The target is the Veg protein, a small bacterial protein, shown here in a sequence that may cover only one domain: MAKSILEIKQELEGRVGQRVLVTAQAGRKRVAKHHGVLSKTYPAIFVVHVNEGQGQISRISYSYTDLLTQNISIDFEDEEAQA

Its binding site combines helix, strand and loop, and the starting binder is a helical minibinder of 94 residues: SLEEKLEELLKLLKKFGDIEKVVVDILENKDEDVDEEEKEKRIKGIEKFIKQAKKIIKVLEELKDDNEEAKKLLKEYKMVVKEAEELKEEIKNS

A model of the two together, with the target as the first chain:
């Protein structure tokens, strides 16, 4: 069941600062998984800070429409994965 | 038709997200020293963002009576345009 754009935006706005796992399509039927922190939300996109290893931090932005169409998915790790 | 307008809205929102990525980069680096060519590129990007947001507003106006979410998004996107115009002026004056 897809959420509305507004519901997605409101949920992410309330979770800024939480650890996330973003799963995105990476071409050739590959899936990319990024562990990071949801750092900021904007009207149509949100930004995740991802530790890429070797001390490198990347800023990756994703759109709410990609969540709505399920081209990406997001899992919040702080509430349910802390056990 | 209503269905065609909803489909158009989703296409516009996806395109807007791609354009907003560029504008967010401008916002987060607005204090950097940039030359006049880069300032013009940034202004053009913001103008494209405003143009796309206005297209979304037009479709939301047509949907607001049939969709409560469209009514709420319309208020947000009108504010988005106002803030983008202010950012554009800030860059022009920097």
């Amino acid at each position: 069941m897809a959420k509305s754009i507004l519901e997605i935006k409101q949920e992410l706005e309330g979770r800024v600062g939480q650890r996330v796992l973003v799963t995105a399509q990476a071409g050739r039927k590959r899936v990319a998984k990024h562990h990071g922190v949801l750092s900021k939300t904007y009207p149509a996109i949100f930004v995740v800070h991802v530790n890429e290893g070797q001390g490198q931090i990347s800023r990756i932005s994703y759109s709410y429409t990609d969540l709505l169409t399920q081209n990406i998915s997001i899992d919040f790790e702080d509430e349910e994965a802390q056990a | 038709s209503l269905e065609e307008k909803l489909e158009e809205l989703l296409k516009l929102l996806k395109k807007f997200g791609d354009i907003e990525k560029v504008v967010v980069d401008i916002l987060e680096n607005k204090d950097e020293d940039v030359d006049e060519e880069e300032k013009e590129k940034r202004i053009k990007g913001i103008e494209k963002f405003i143009k796309q947001a206005k297209k979304i507003i037009k479709v939301l106006e047509e949907l607001k009576d049939d969709n409560e979410e469209a009514k709420k998004l319309l208020k947000e996107y009108k504010m988005v345009v106002k803030e983008a115009e202010e950012l554009k002026e800030e860059i022009k004056n920097s």

The binder's first helix lies across the target's Tyr42, Pro43, Ala44 and Ile45, and reaches Arg59 and Ser61. Its third helix meets the target's Ile5, Leu6, Lys9 and Pro43. All structures and binding effects described here are computed from modelled interfaces, and none is measured. Every substitution is in the binder, and each design is compared with the parent sequence, meaning the best one so far.

What consequence do V24W, E28V and V80F have for binding? Predicted binding becomes much weaker, and the model cannot place the binder reliably. In the parent sequence, Val24 rests against the target's Tyr42 and Ile45, and Val80 against its Pro43, where large aromatic rings may not fit. Valine also cannot reproduce Glu28's hydrogen bond to target Tyr42 or its salt bridge to Arg59. Any of these changes could be responsible.

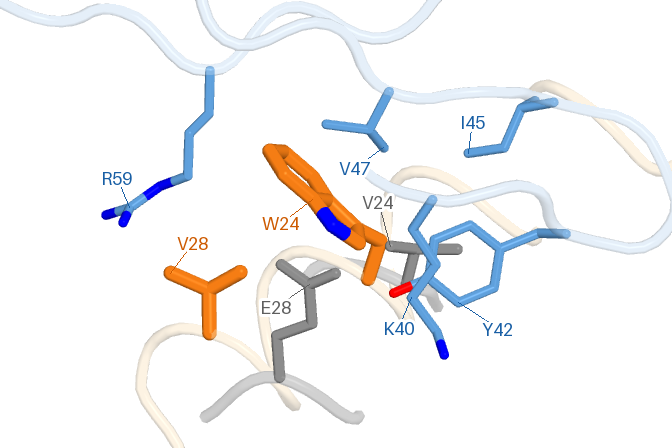
V24W and E28V beside target Lys40, Tyr42, Ile45 and Arg59, with old side chains gray, new ones orange and target residues blue. Throughout, dashed lines are the polar contacts of just the one model drawn; only those that persist from model to model count as bonds in the text.

What do K14Y, E20I, K21M and E76D do to affinity? They sharply reduce predicted affinity and leave the binding position uncertain. The binder's Glu20 accepts hydrogen bonds from the backbone of target Ala44 and Ile45, which an isoleucine side chain cannot do. The design also alters Lys21, which lies against target Ile45 and Ser61, Glu76, which pairs with target Lys9, and the peripheral Lys14, so the cause is not isolated.

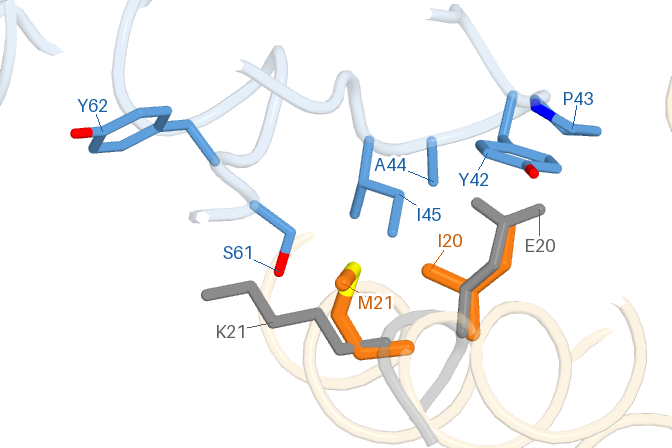
E20I and K21M, laid onto the parent's pose, near target Pro43, Ala44, Ile45 and Ser61.

What is the expected affinity change for the L13E, E69F, K72P variant? A decrease, with no dependable model of the complex. Phenylalanine cannot keep Glu69's hydrogen bonds to the backbone of target Ile5 and Leu6. Proline replaces a lysine that touches that same Leu6, and may distort the binder's third helix. L13E adds a charge where leucine only grazes target Ile5 and Thr65.

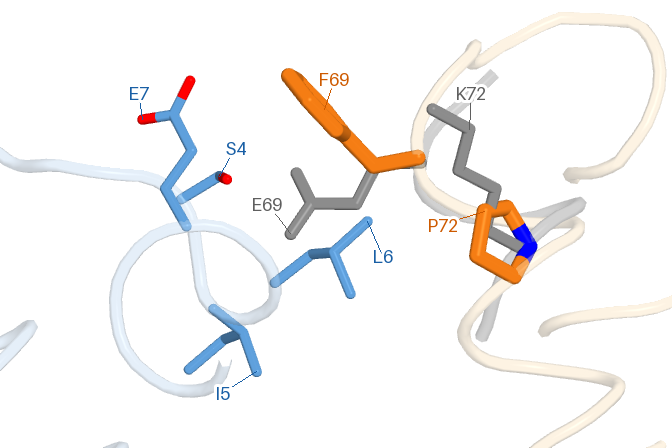
E69F and K72P, laid onto the parent's pose, near target Ser4, Ile5 and Leu6.

How do L10F, L12A and E69D affect binding? Predicted binding becomes stronger, and this design becomes the parent sequence. Binder Leu10 scarcely reaches target Leu68, whereas Phe10 settles against the target's Met1, Thr65, Leu68 and Thr69. Asp69 still touches target Leu6, but its backbone hydrogen bonding shifts from Ile5 and Leu6 to Lys3. Position 12 has no lasting contact either way. The ring's broader packing is a plausible source of the gain, though it is not tested separately.

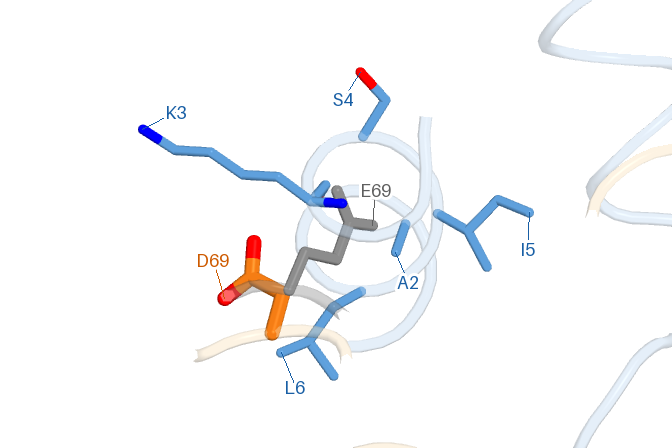
E69D beside target Lys3, Ser4, Ile5 and Leu6.

What does D18E do to affinity? It raises predicted affinity and is carried forward. The binder's Asp18, in the first helix, makes no consistent contact, and the longer Glu18 merely brings a negative charge near the target's Asp66, which would ordinarily be unfavorable. The contacts do not explain the gain. Glutamate generally suits helices better than aspartate, so the benefit may lie within the binder.

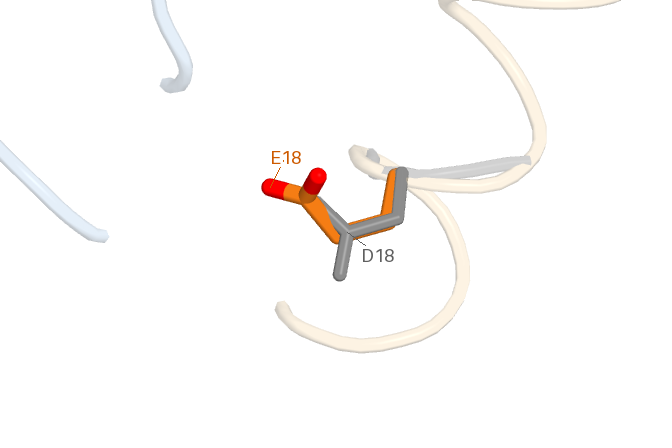
D18E, with no target residue near enough to be drawn.

What change in affinity is expected from K21F, V24Q and V80I? A large decrease, and the binder no longer has a well-defined placement. A rigid ring replaces the flexible lysine lying along target Ile45 and Ser61. A polar amide replaces the valine against target Tyr42 and Ile45, and the side chain at target Pro43 grows. These surfaces may need a close match in shape, but the three effects cannot be separated.

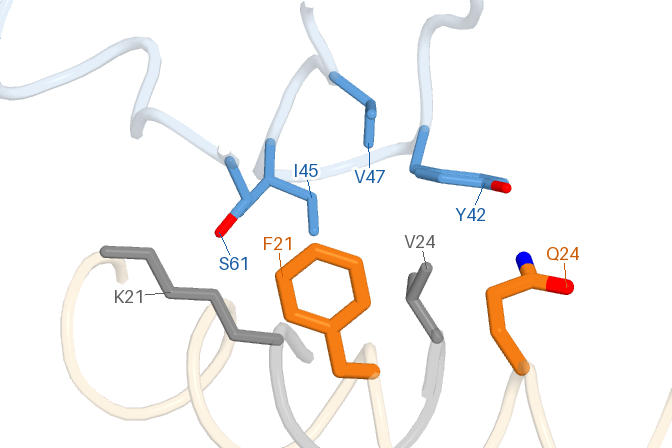
K21F and V24Q near target Tyr42, Ile45 and Ser61.

What consequence do L13F, E76D and Y77H have for binding? Predicted binding becomes weaker. Binder Phe13 sits firmly against the target's Ile5, Ala44 and Thr65, which leucine only brushes, and Asp76 keeps the salt bridge to target Lys9. However, binder positions 76, 77 and 20 all lose their hold on target Pro43. Uncovering that nonpolar ring may cost more than the added phenylalanine returns.

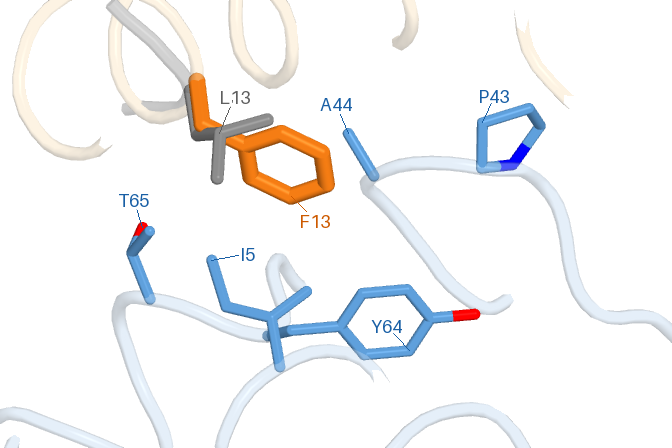
L13F among target Ile5, Pro43, Ala44 and Thr65.

What does L73Y do to affinity? It reduces predicted affinity. The binder's Leu73, in the third helix, lies at the fringe of target Leu6 and Lys9. Tyrosine presses against the target's Ala2, Ile5 and Leu6 and hydrogen bonds to the Leu6 backbone. These added contacts do not account for the loss, although accommodating a bulky ring could carry a cost of its own.

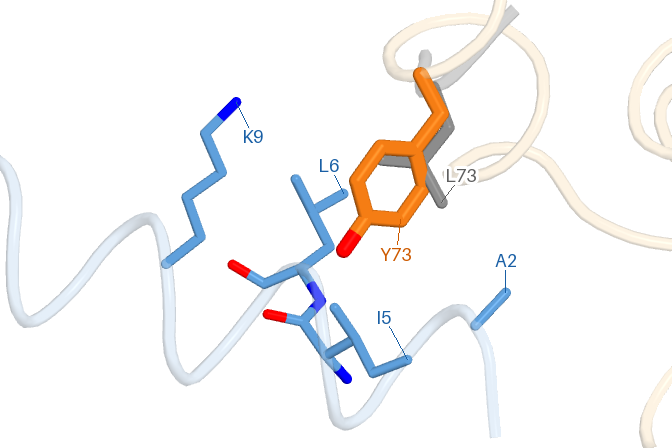
L73Y beside target Ala2, Ile5, Leu6 and Lys9.

What is the expected affinity change for the K14F, E20L, E76A variant? A large decrease, with no trustworthy binding position. Leucine has no side-chain oxygen to accept the hydrogen bonds that Glu20 receives from the target's Ala44 and Ile45 backbone. Alanine can neither pair with target Lys9 nor match Glu76's reach toward Pro43. Lys14, which rests on target Thr65, changes too. Removing both carboxylates is a likely cause.

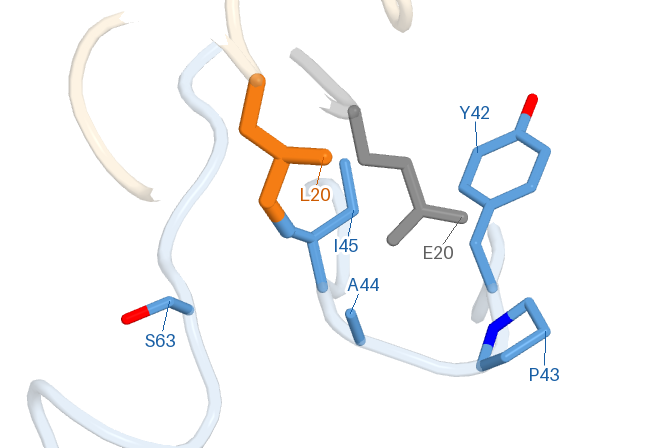
E20L near target Tyr42, Pro43, Ala44 and Ile45.

How does E76D alone affect binding? Predicted binding becomes much weaker. Aspartate keeps the charge but is one methylene shorter, and here it loses both the salt bridge to target Lys9 and the contact with Pro43. Elsewhere, binder Lys14 leaves target Thr65 while Glu20 picks up target Tyr42, suggesting that the binder shifts. In this parent sequence, reach appears to matter as well as charge.

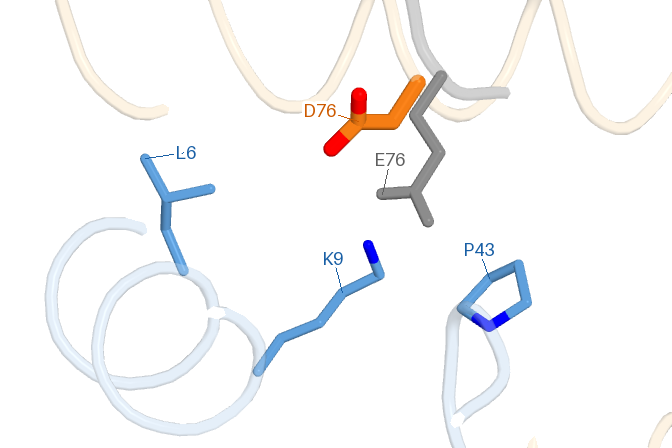
E76D near target Leu6, Lys9 and Pro43.

What do F10L, F16G, E20Y and E76A do to affinity? They greatly reduce predicted affinity, and no convincing complex emerges. The design removes the binder's rings from the target's Thr65, Leu68 and Thr69 patch and from its Ala44. It also gives up the glutamates that engage the target's backbone and Lys9. Glycine may loosen the first helix as well, leaving too many changes to blame any one.

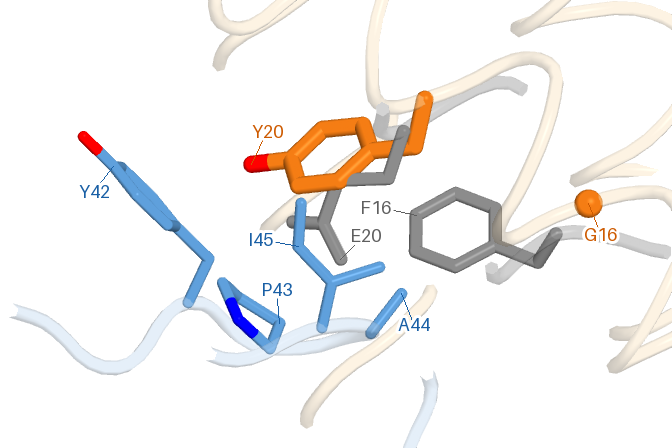
E20Y and F16G near target Tyr42, Pro43, Ala44 and Ile45.

What change in affinity is expected from K14M, F16R and E76M? A large decrease, with the binder's placement unresolved. Methionine is long enough to stand in for Glu76 but has no charge to offer target Lys9. Arginine puts a charge where Phe16 covers the target's nonpolar Ala44, and K14M alters the contact with target Thr65. Binder Glu20 is untouched, so it evidently cannot secure the modelled interface alone.

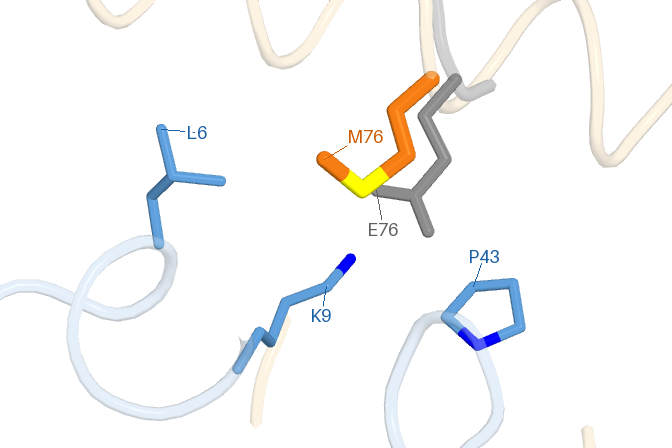
E76M, laid onto the parent's pose, near target Leu6, Lys9 and Pro43.

What consequence does K21R have for binding? Predicted binding becomes weaker. Arginine keeps the lysine's packing against target Ile45 and Ser61 and adds hydrogen bonds to Ser61, including its backbone. Binder Glu18 also moves away from the like-charged target Asp66. Both changes look helpful, so the contacts leave this result unexplained.

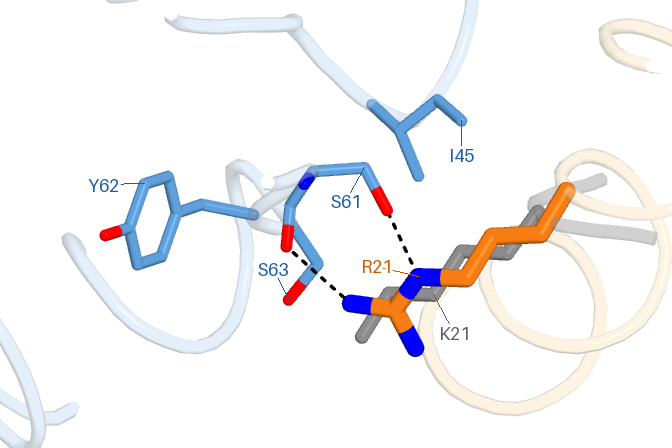
K21R beside target Ile45, Ser61, Tyr62 and Ser63.

What do L27Y and K72R do to affinity? They reduce predicted affinity. Tyrosine at binder position 27 only skims target Tyr42, just as leucine does, so its bulk adds no useful packing. Arg72 gives up the lysine's close contact with target Leu6 and merely brushes Leu6 and Gln10. That loosening may contribute, though neither substitution is tested alone.

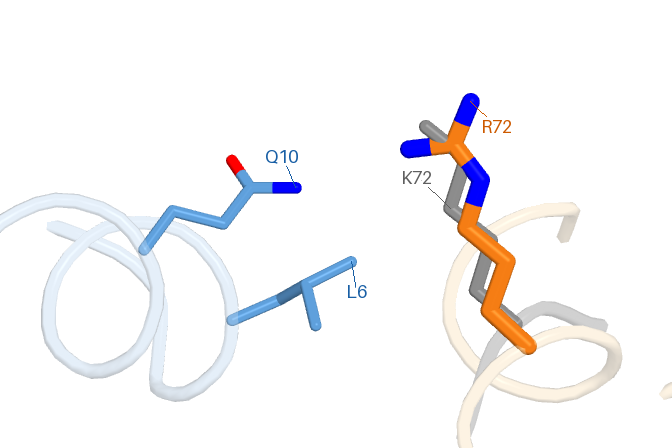
K72R near target Leu6 and Gln10.

What is the expected affinity change for the F49Y, E89K variant? An increase, and both substitutions enter the parent sequence. Binder position 49 lies in the second helix and position 89 in the third, and neither has a persistent target contact before or after. Effects on the binder's fold or overall charge are possible, but the interface offers no direct explanation.

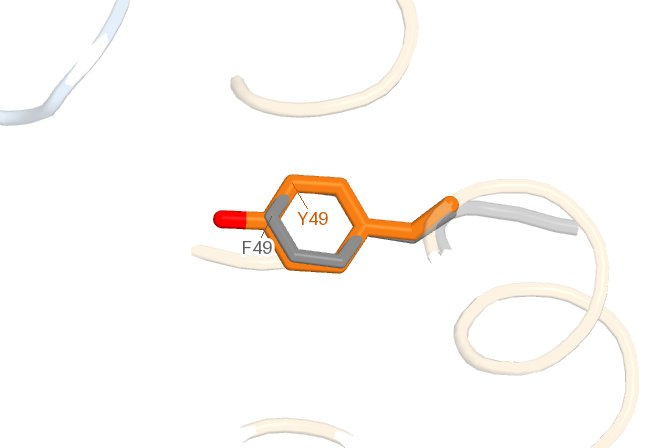
F49Y, with no target residue close enough to appear.

How do F10I, K21Q and E76P affect binding? Predicted binding becomes much weaker. Binder Ile10 loses the ring's contacts with target Thr65, Leu68 and Thr69. Gln21 keeps target Ile45 but lets go of Ser61 and Tyr62. Pro76 engages neither Lys9 nor Pro43 on the target and may bend its helix. New contacts from binder Phe16, Glu20 and Leu27 around the target's Tyr42 and Pro43 apparently cannot compensate.

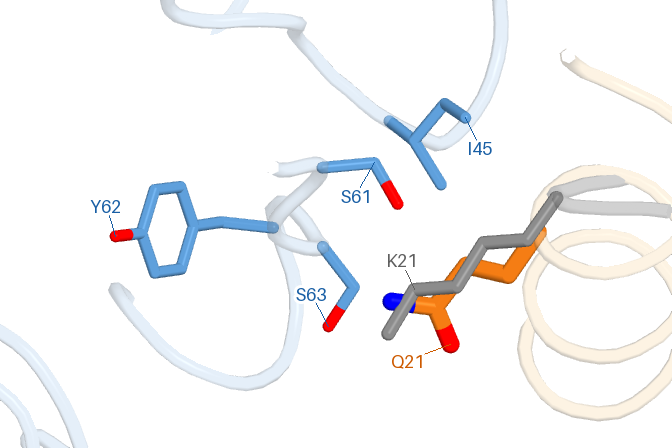
K21Q near target Ile45, Ser61, Tyr62 and Ser63.

What do E3R, K5L, L60S and K72Q do to affinity? They raise predicted affinity, and all four are carried forward. Only binder position 72 touches the target steadily, and glutamine preserves its packing against Leu6. Elsewhere, binder Glu20 trades target Pro43 for Tyr42, binder Leu27 closes on Tyr42, and binder Glu28 switches its salt bridge from Arg59 to Lys40. A better fit around Tyr42 may help, but no single substitution can be credited.

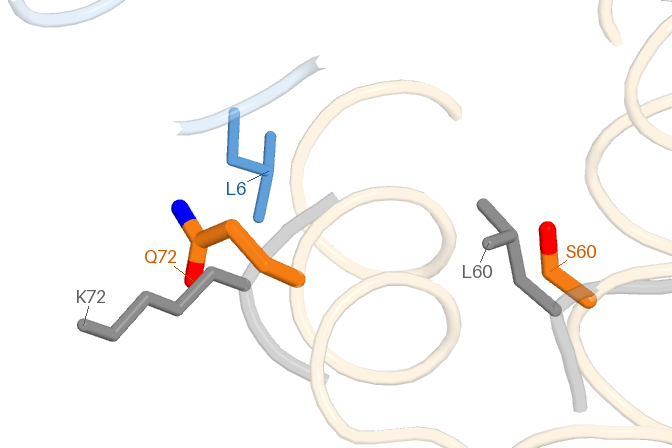
K72Q and L60S, shown with target Leu6.

What change in affinity is expected from E20S, L27I, D69E and E76Q? A decrease. Binder Glu69 gains hydrogen bonds to target Ser4 and the backbone of Ile5 and Leu6. However, the short Ser20 loses the backbone bonds to target Ala44 and Ile45, and neutral Gln76 cannot form the salt bridge to Lys9. Binder positions 20, 27 and 28 stop packing against target Tyr42, and 76 and 77 against Pro43. Together these losses probably outweigh the gain.

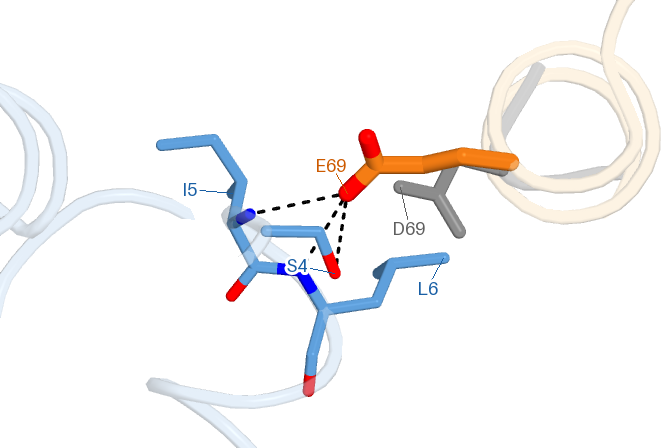
D69E beside target Ser4, Ile5 and Leu6.

What consequence do K14V and E76D have for binding? Predicted binding is essentially unchanged, and the parent sequence stays. Binder Val14 keeps the contact with target Thr65, while Asp76 loses target Lys9 and Pro43 and only grazes Leu6. Binder Glu28 returns from Lys40 to Arg59. Since E76D alone is so costly earlier, either valine or the intervening substitutions may cushion it. The contacts do not settle which.

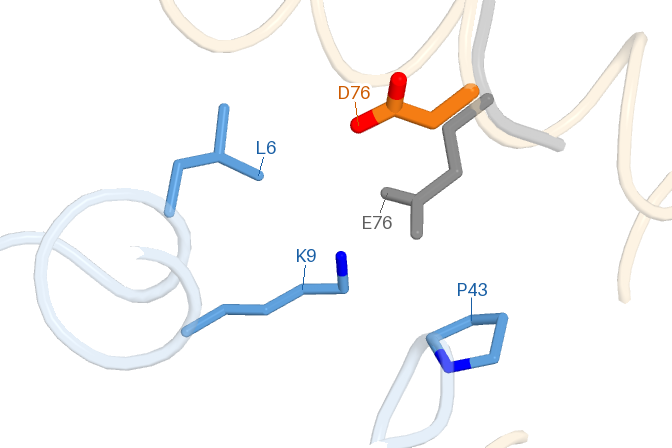
E76D with target Leu6, Lys9 and Pro43.

The best design overall is the one that introduces E3R, K5L, L60S and K72Q, on top of L10F, L12A, E69D, D18E, F49Y and E89K. Its interface is modelled with confidence, and its predicted binding is far stronger than that of the starting binder: SLRELLEELFKALKKFGEIEKVVVDILENKDEDVDEEEKEKRIKGIEKYIKQAKKIIKVSEELKDDNEDAKQLLKEYKMVVKEAEELKKEIKNS

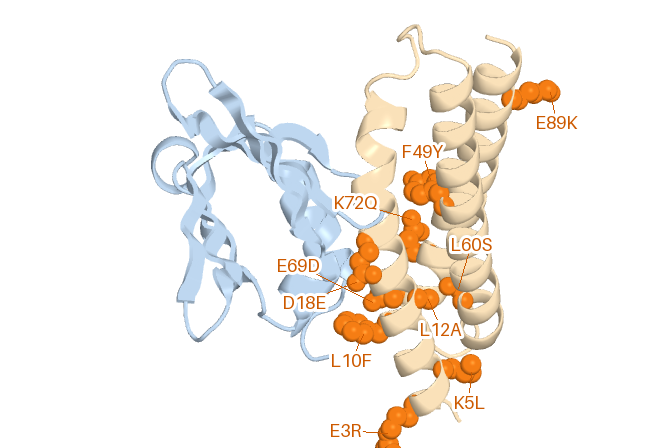
The final complex, with the target pale blue, the binder pale orange and side chains that differ from the start as orange spheres.

What, then, does this target want from a binder? Along the first helix, the predictions favor an aromatic ring at position 10 against the target's Thr65, Leu68 and Thr69, and another at 16 over its Ala44. They favor glutamate at 20 to accept hydrogen bonds from the target's Ala44 and Ile45 backbone, and lysine at 21 along its Ile45, Ser61 and Tyr62. The target's Tyr42 is covered by the modest aliphatic side chains of binder Val24 and Leu27, and by binder Glu28, which also pairs with a nearby positive charge.

Along the third helix, the predictions favor glutamate at 76, long enough to reach both Lys9 and Pro43 on the target, although aspartate is tolerated in one setting. Binder Tyr77 and Val80 also cover Pro43, while binder Asp69, Gln72 and Leu73 surround target Leu6. Many of these preferences rest on combined substitutions and are correspondingly tentative.

The predictions argue against removing the carboxylates at binder positions 20 and 76, putting proline or glycine in the contact helices, and enlarging Lys21 to arginine or Leu73 to tyrosine. Extra contacts do not guarantee stronger predicted binding, and some gains come from positions that never steadily touch the target.